Stepwise mutations in a nanobody against a Peptidase A2 domain-containing protein

What does the binder see when it looks down at its target? It sees a patch made of three kinds of ground: a helix offering a positively charged arginine, strands offering a tyrosine and a run of small or greasy residues, and loops offering a proline, an asparagine and another tyrosine. The target is a Peptidase A2 domain-containing protein from Sulfolobaceae, and the sequence used here may be one domain of it. The binder is a nanobody, a single antibody domain that reaches its target mostly through three loops, CDR1, CDR2 and CDR3.

The structures here are computed models, and every change in binding is a model's prediction; nothing was measured in the laboratory.

Target sequence: MRLMGNITQSDEIVIDGYIVKDNLKEKVTLKIDTGFTGYDVAIPSNTARKLGLNPSGYANFSTPSGNIPLATGNDAYLCLGNNKYRVIYVIHYGAYPLISNSFLKRIPEIMIIDFTNYSAIIILK

Starting nanobody: EVQLVESGGGVVQPGGSLRLSCVASRIDYDLYDMAWYRQTPGNQRDWLATIWWNGNTAYADSVKGRFTVSRDNAKNTVYLQMNSLRPEDTALYYCRDPDSGYWGQGTLVTVSS

Backbone model:
């Protein structure tokens, strides 16, 4: 199965999907962040509130202003195309959800990035 | 847009207690996160405690067991109850809205014998 993504004017690789909890879902554009590891996704705080996520833990994260705790949990799914993946997430205060390298190692077989056409293709197993 | 006003600071002897308040205004939603920090002269602001929108809390090791963060949503107020105060707790105390990044003006706590 192929997922179609885009490269933004700021050279970010994005794909469309849904973050899902129970009967609720939020359509999102997710940024691929190869510098983000340890969790599957970062979910914006406002999206987490709309979905009624119930994070069960915390972890410290380095930021430009120092180390801060961010809430963590596992009561959400990421839907990409026809596939639904349970995710270990962190809640952050950025505007966009992030997909981590840890998630990408778990799911895609191949990613093709085309800077000529500003597109990306993710081939899933 | 978001305005945060800390109060409740003062002078207290070691072993004493204080309750700080952080009144939030112009927040667009009923449930929000809030964090407490403190700063001594010449140093970075140190994180102390966070309360998340769902009521969960976290504390820095240096204050765990002595400080308690709580909230009163009807008053848009977050509290920091500080017990068993020590001279090293002397600092300017700030609340911060992590969503907006705004800081309050700070309230001074002095712990001295």
């Amino acid at each position: 199965m192929r997922l179609m993504g885009n490269i933004t004017q700021s050279d970010e690789i994005v794909i469309d999907g849904y973050i899902v909890k129970d009967n609720l879902k939020e359509k999102v554009t997710l940024k691929i962040d190869t510098g983000f590891t340890g969790y599957d996704v970062a979910i914006p705080s406002n999206t987490a509130r709309k979905l009624g996520l119930n994070p069960s833990g915390y972890a410290n994260f380095s930021t430009p202003s120092g180390n801060i705790p961010l809430a963590t949990g596992n009561d959400a799914y990421l839907c990409l195309g026809n596939n639904k993946y349970r995710v270990i997430y962190v809640i952050h205060y950025g505007a966009y959800p992030l997909i981590s390298n840890s998630f990408l190692k778990r799911i895609p077989e191949i990613m093709i990035i085309d800077f000529t056409n500003y597109s990306a293709i993710i081939i899933l197993k | 847009e978001v305005q945060l006003v800390e109060s409740g600071g003062g002078v207290v002897q070691p072993g004493g207690s204080l309750r700080l308040s952080c009144v939030a205004s112009r927040i667009d939603y009923d449930l929000y996160d809030m964090a407490w920090y403190r700063q001594t002269p010449g140093n970075q602001r140190d994180w102390l405690a966070t309360i998340w929108w769902n009521g969960n809390t976290a504390y820095a090791d240096s204050v765990k067991g002595r400080f308690t963060v709580s909230r009163d949503n009807a008053k848009n107020t977050v509290y920091l109850q500080m017990n068993s105060l020590r001279p090293e707790d002397t600092a300017l105390y700030y609340c911060r809205d992590p969503d907006s990044g705004y800081w309050g003006q700070g309230t001074l706590v002095t712990v001295s014998s």

Residues are numbered sequentially along each chain, so the nanobody numbers do not follow an antibody scheme. On the target, Ser45, Ala48 and Arg49 lie in the helix; Ser56, Gly57, Tyr58, Pro69, Leu70, Ala71 and Ile91 lie in strands; Leu53, Asn54, Pro55 and Tyr93 lie in loops. In the starting model, CDR2 covers much of this ground. The binder's Trp52 lies against Tyr58, Pro69, Leu70 and Ala71, while its Trp53 reaches Ala48, Arg49, Pro55 and Ile91. From CDR1, Asp33 hydrogen-bonds to Tyr93, and from CDR3, Asp99 forms a salt bridge with Arg49. Each step below starts from the running best, the best design found up to that point.

1. Can the edges of CDR1 and CDR2 be made to do more? Take two mutations together, Tyr29→Trp in CDR1 and Thr57→Asp in CDR2. The old Tyr29 rests on the target's Arg49, and Thr57 makes only slight contact with Tyr58. The answer is that predicted binding is essentially unchanged, so the starting design remains the running best. In the model neither Trp29 nor Asp57 holds a steady contact with the target. The contacts given up were probably worth little, though a small gain and a small loss could also be cancelling out.

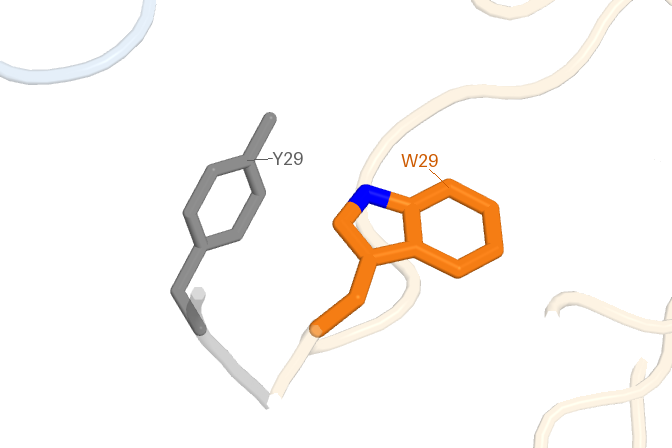
Tyr29→Trp, with the old side chain in gray and the new one in orange; no target residue is close enough to be drawn. Throughout, dashed lines are the polar contacts of just the one model drawn; a bond that most other predictions lack is treated as absent in the text.

2. What does CDR3 want opposite the helix? Here Pro98→Ala and Asp99→Glu arrive together. Pro98 sits against the target's Tyr93; Asp99 touches Tyr93 too and pairs its negative charge with Arg49. The pair outperforms its parent in silico and becomes the running best. Ala98 still lies against Tyr93, and Glu99 keeps the salt bridge but loses its contact with Tyr93. The listed contacts therefore do not explain the gain, and the step cannot say which mutation brings it.

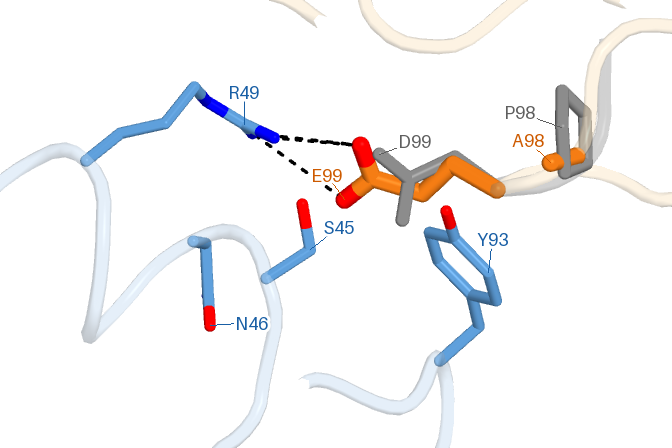
Pro98→Ala and Asp99→Glu in CDR3, shown with the target's Ser45, Asn46, Arg49 and Tyr93.

3. Would a charge serve better than an amide at position 56? The mutations are Asn56→Asp and Tyr59→Leu, both in CDR2. Asn56 hydrogen-bonds to the backbone of the target's Pro55, and Tyr59 only grazes Tyr58. The pair is predicted to bind less well, and the running best stands. Asp56 now hydrogen-bonds to Tyr58 and lies against it, while Leu59 finds no steady contact. Elsewhere, Trp47 gains Ile68 and Arg96 gains a hydrogen bond to Ser65, but Trp52 lets go of Ala71, and Trp53 of Ala48 and Pro55. That lost aromatic packing may account for the result, without telling us which mutation is to blame.

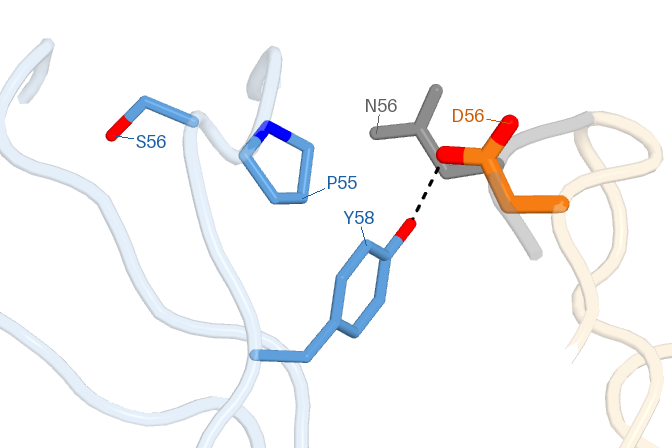
Asn56→Asp in CDR2, shown with the target's Pro55, Ser56 and Tyr58.

4. Does the partner of Arg49 need its charge, or only its length? Consider Glu99→Gln in CDR3, tried together with Ala58→Gln in CDR2. Glu99 holds the salt bridge with Arg49, and the small Ala58 sits against the target's Tyr58. A large predicted loss follows, and neither mutation is kept. The model no longer settles on a placement for the binder, so there are no new contacts to read. Glutamine is neutral and cannot form a salt bridge, which may be part of the trouble, but the bulkier residue at 58 is an equally open suspect.

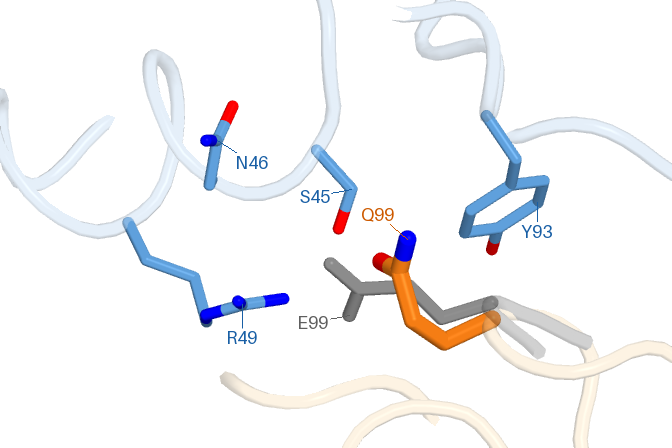
Glu99→Gln in CDR3, shown with the target's Ser45, Asn46, Arg49 and Tyr93.

5. What if position 56 carries a large aromatic ring instead? This step makes one mutation, Asn56→Tyr, which gives up the hydrogen bond from Asn56 to the backbone of Pro55. The modelled interaction gets stronger, and Tyr56 enters the running best. The new side chain spreads over the target's Ser56, Gly57 and Tyr58, and the neighboring Asn54 of the binder now also rests on Pro55. A likely reason is size: tyrosine covers more of this strand than asparagine can, and that seems to outweigh the lost hydrogen bond.

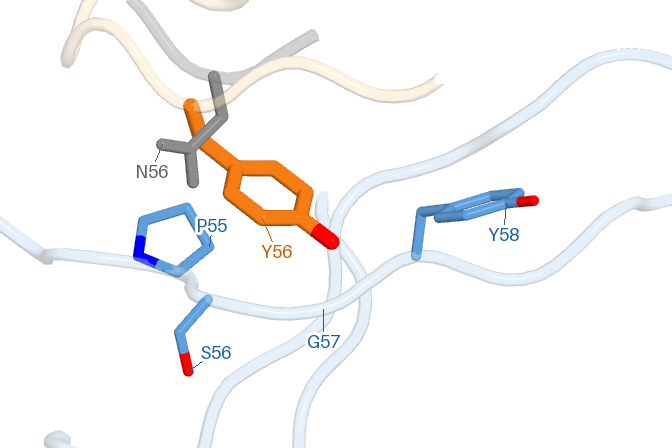
Asn56→Tyr in CDR2, shown with the target's Pro55, Ser56, Gly57 and Tyr58.

6. Is the largest aromatic residue also the best one at position 53? Trp53, in CDR2, covers the target's Ala48, Arg49, Pro55 and Ile91, and the mutation is Trp53→Tyr. It is expected to help, and it is carried forward. Tyr53 keeps Ala48, Arg49 and Ile91, gives up Pro55, and gains a hydrogen bond to the backbone of Leu53. Tyrosine is smaller but still aromatic, so it plausibly keeps most of the packing while the new hydrogen bond makes up for the rest.

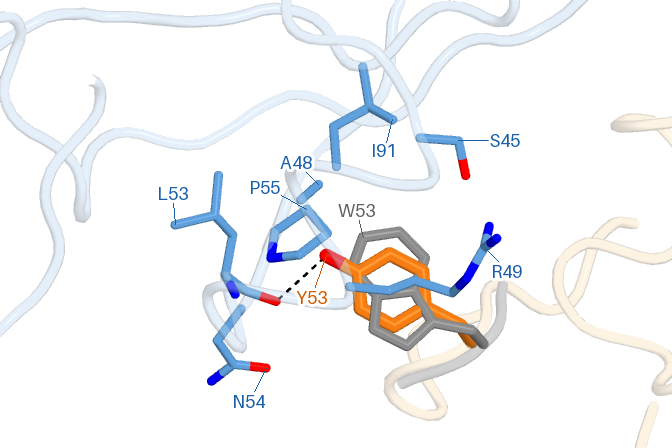
Trp53→Tyr in CDR2, shown with the target's Ser45, Ala48, Arg49, Leu53, Asn54, Pro55 and Ile91.

7. How much does CDR1 contribute through Tyr32? In the running best this residue lies against Arg49 of the target, the same arginine that Glu99 pairs with. The mutation Tyr32→Ser cuts the side chain down to a small polar stub. The predicted loss is large, and Tyr32 stays. Ser32 makes no steady contact with the target, presumably because it is too small to replace the ring.

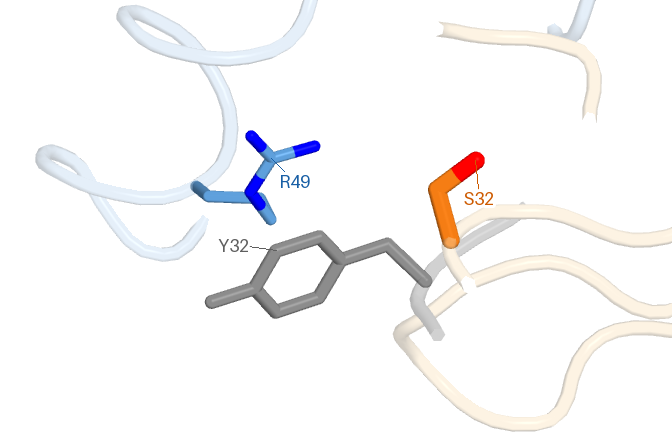
Tyr32→Ser in CDR1, shown with the target's Arg49.

8. If Arg49 is positively charged, why not meet it with a second negative charge? Tyr32→Asp tests the idea, again replacing the ring that rests on Arg49. The variant underperforms in silico, though by less than the drop seen with serine, and it is set aside. Asp32 does form the salt bridge one might hope for. Since Glu99 already supplies a negative charge to Arg49, a second one may add less than the aromatic surface it replaces.

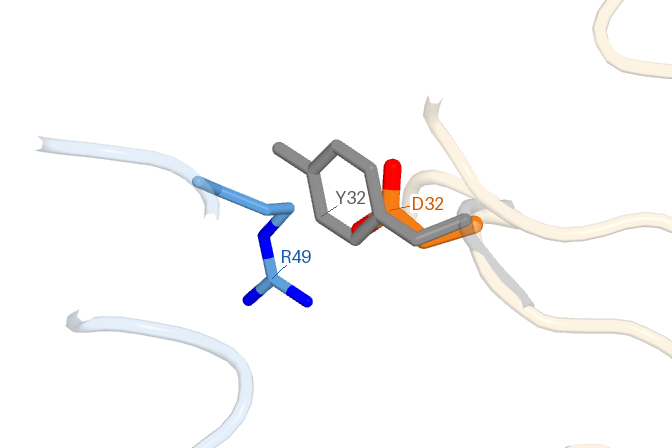
Tyr32→Asp in CDR1, shown with the target's Arg49.

9. Which part of Tyr32 matters, then, the ring or the hydroxyl? Tyr32→Phe removes the hydroxyl and leaves the ring that covers Arg49. Predicted binding stays about level, so the running best keeps its tyrosine. Phe32 lies against Arg49 just as Tyr32 did. Read alongside serine and aspartate, this suggests that the aromatic ring does the work and the hydroxyl adds little.

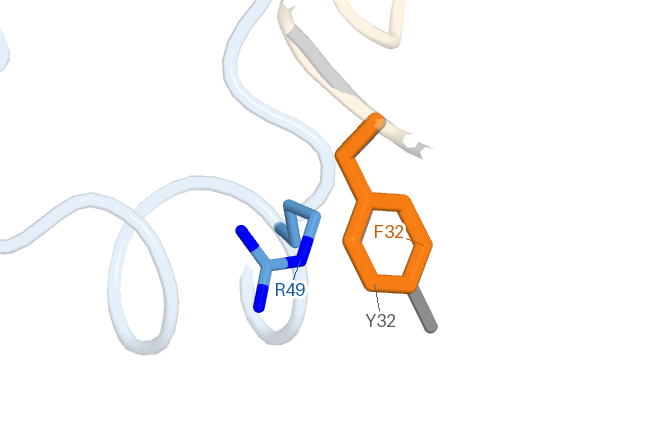
Tyr32→Phe in CDR1, shown with the target's Arg49.

10. Can the acid at position 33 be a little longer? Asp33, in CDR1, now hydrogen-bonds to both Ser45 and Tyr93 of the target and also lies against Tyr93. The mutation Asp33→Glu keeps the charge and lengthens the side chain. It is expected to hurt badly, and it goes no further. The model finds no dependable placement for this variant, so its contacts cannot be read. With the charge unchanged, the extra length is the natural suspect, as this spot may be too snug for it.

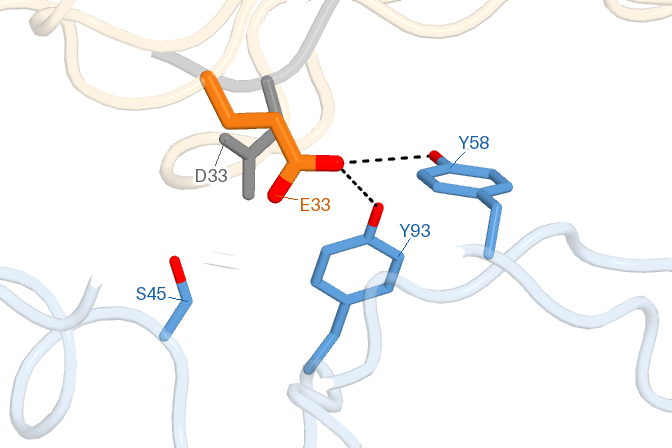
Asp33→Glu in CDR1, shown with the target's Ser45, Tyr58 and Tyr93.

11. What happens when two positions go back to their starting residues at once? The mutations are Tyr56→Asn in CDR2 and Glu99→Asp in CDR3. Tyr56 covers Ser56, Gly57 and Tyr58 of the target, and Glu99 holds Arg49. The result is a predicted loss, and both reversals are dropped. Asn56 recovers its hydrogen bond to the backbone of Pro55. Asp99 keeps the salt bridge, touches Tyr93 and adds a hydrogen bond to Ser45. Meanwhile Trp47 loses Tyr58 and Tyr53 loses Ile91. Losing the broad ring at 56 fits the result, but the share due to Asp99 stays unknown.

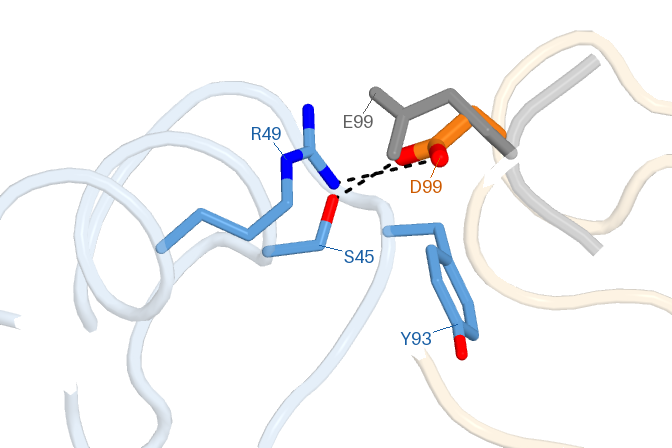
Glu99→Asp in CDR3, shown with the target's Ser45, Arg49 and Tyr93.

12. Can the ground around the helix accept a positive charge at 53 and a greasy side chain at 99? Tyr53→Lys and Glu99→Ile are made together. Tyr53 packs against Ala48, Arg49 and Ile91 and hydrogen-bonds to the backbone of Leu53; Glu99 forms the salt bridge with Arg49. Predicted binding is sharply reduced, and the running best is untouched. No reliable pose emerges, so no new contacts can be named. Lysine brings a positive charge near Arg49 while isoleucine removes the negative one, and either change could plausibly do harm.

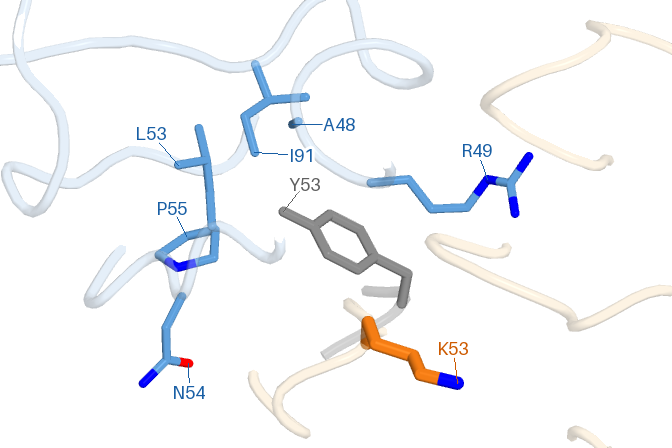
Tyr53→Lys in CDR2, shown with the target's Ala48, Arg49, Leu53, Asn54, Pro55 and Ile91.

13. Does the greasy strand need an aromatic residue above it, or will any greasy one do? Trp52, in the middle of CDR2, covers Tyr58, Pro69, Leu70 and Ala71 of the target. Trp52→Leu keeps the hydrophobic character but not the size or the ring. The modelled interaction gets much weaker, and Trp52 is retained. The model cannot place the variant with any confidence. Leucine is probably too small to cover the ground that tryptophan does.

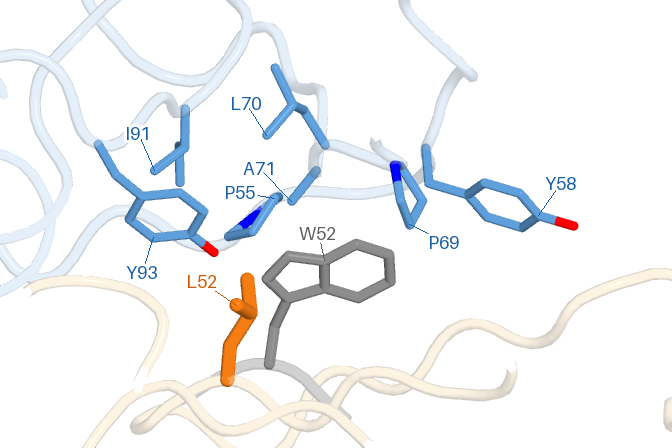
Trp52→Leu in CDR2, shown with the target's Pro55, Tyr58, Pro69, Leu70, Ala71, Ile91 and Tyr93.

14. Could Asp33 do without its charge, and Tyr56 without its ring? Asp33→Asn and Tyr56→Val are tried as a pair. Asp33 bonds to Ser45 and Tyr93 and lies against the latter; Tyr56 covers Ser56, Gly57 and Tyr58. The pair falls far behind in silico, and neither mutation is adopted. Asn33 keeps only the hydrogen bond to Ser45, and Val56 has just a light touch on Pro55, Ser56 and Gly57. Glu99 gains a hydrogen bond to Ser45, but Trp47 loses Tyr58, and Tyr53 loses Ala48 and Ile91. Contacts shrink around both positions, so the blame cannot be divided.

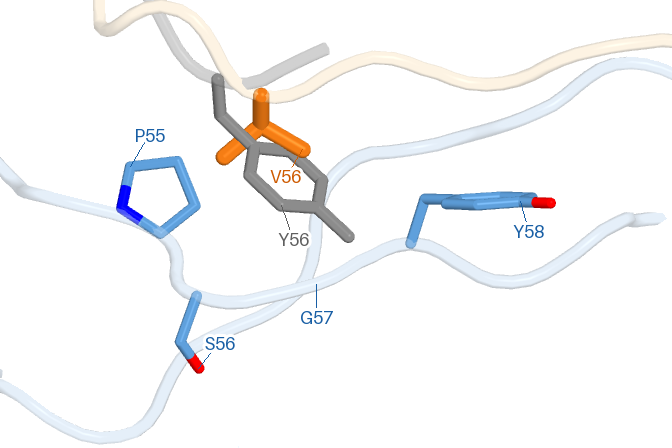
Tyr56→Val in CDR2, shown with the target's Pro55, Ser56, Gly57 and Tyr58.

15. Does a residue with almost no contact still matter? Thr50, at the start of CDR2, only brushes the target's Pro69. The mutation Thr50→Asp puts a negative charge there. A large loss is predicted, and Thr50 remains. The variant has no trustworthy pose, so the contacts offer no explanation of their own. One plausible reading is that a charge is poorly suited to a place beside the nonpolar Pro69.

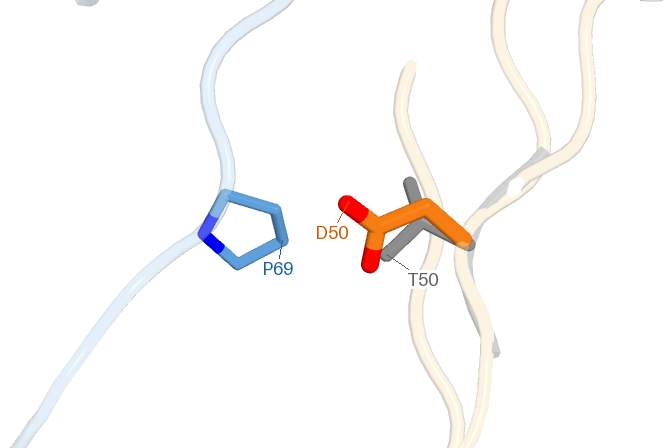
Thr50→Asp in CDR2, with the variant laid onto the earlier design's pose and the target's Pro69 shown.

16. At position 53, would a purely greasy side chain be enough? Tyr53→Leu gives up the ring that lies against Ala48, Arg49 and Ile91, and with it the hydrogen bond to the backbone of Leu53. The change is expected to hurt a great deal, and Tyr53 holds its place. Once again the model commits to no single arrangement. Leucine is hydrophobic, but it has neither an aromatic ring nor a polar group, and this position seems to use both.

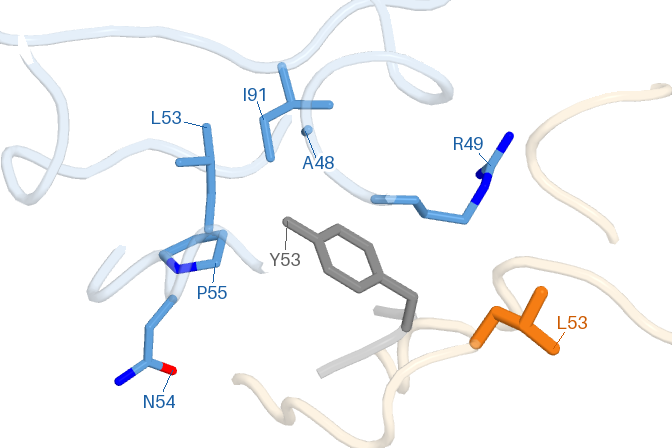
Tyr53→Leu in CDR2, shown with the target's Ala48, Arg49, Leu53, Asn54, Pro55 and Ile91.

17. Would a longer, more flexible greasy chain do better there? Tyr53→Met asks the same of the contacts with Ala48, Arg49 and Ile91 and of the hydrogen bond to the Leu53 backbone. This variant, too, shows a large predicted loss and is not kept. Met53 settles on no steady target contact, and the neighboring Asn54 of the binder loses its hold on Pro55. Flexible methionine appears to be a poor stand-in for a flat aromatic ring.

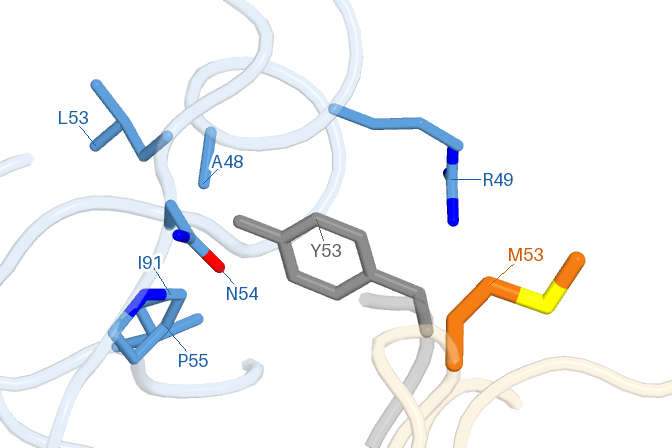
Tyr53→Met in CDR2, shown with the target's Ala48, Arg49, Leu53, Asn54, Pro55 and Ile91.

18. Finally, what if the charge at 33 is reversed while a new one appears at 54? The mutations are Asp33→Arg and Asn54→Asp. Asp33 bonds to Ser45 and Tyr93. The binder's Asn54 hydrogen-bonds to the target's own Asn54 and to the backbone of Pro55, and it rests on Pro55. Predicted binding drops steeply, and the running best survives. The model offers no firm pose. Arginine is much larger than aspartate and opposite in charge, which may well be disruptive, but the part played by Asp54 cannot be separated.

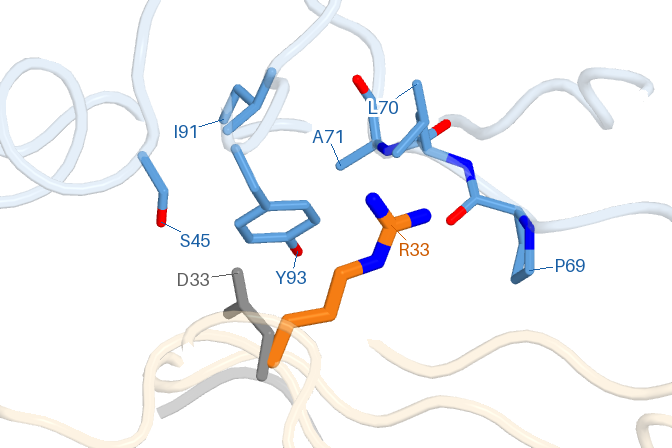
Asp33→Arg in CDR1, with the variant laid onto the earlier design's pose and the target's Ser45, Pro69, Leu70, Ala71, Ile91 and Tyr93 shown.

So which design comes out on top? It is the one reached with Trp53→Tyr, which also carries Asn56→Tyr, Pro98→Ala and Asp99→Glu. It is predicted to bind far better than the starting nanobody, and its modelled interface is a confident one.

Final nanobody: EVQLVESGGGVVQPGGSLRLSCVASRIDYDLYDMAWYRQTPGNQRDWLATIWYNGYTAYADSVKGRFTVSRDNAKNTVYLQMNSLRPEDTALYYCRDAESGYWGQGTLVTVSS

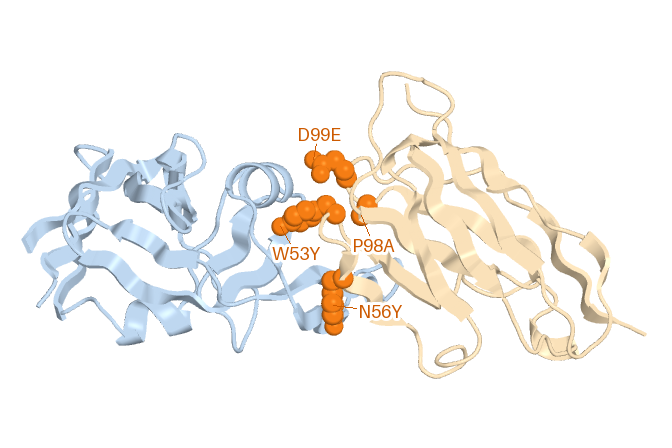
The whole final complex, with the target in pale blue, the binder in pale orange, and the side chains that differ from the start as orange spheres.

What, then, does this target want from a binder? The predictions favor aromatic side chains across most of the patch. Position 52 favors tryptophan over the strand residues Tyr58, Pro69, Leu70 and Ala71, and leucine is a poor substitute. Position 53 favors tyrosine, which outperforms tryptophan, while leucine and methionine fare badly; lysine also fared badly, but only alongside a change at 99. Position 56 favors tyrosine over asparagine, and the paired trials with valine or a return to asparagine agree with that. Position 32 needs a ring against Arg49, and tyrosine and phenylalanine serve about equally.

Polar and charged groups seem to matter at fewer places. Position 33 favors aspartate near Ser45 and Tyr93: glutamate alone is predicted to be much worse, and asparagine and arginine did poorly in company. Position 99 appears to want an acid facing Arg49, since both pairs that removed the charge lost heavily, but no trial isolates this, nor the choice between glutamate and aspartate. Asn54 makes several contacts, and Ala58 and Ala98 fit as small residues, yet their own worth remains untested. Trp47, never changed, lies against Tyr58 and Pro69.

What is best avoided? The predictions speak against a negative charge at position 50, a longer acid at 33, and small or flexible side chains where a ring covers the target. They also warn that a new contact is no guarantee: aspartate at 32 gained a salt bridge and was still predicted to bind less well.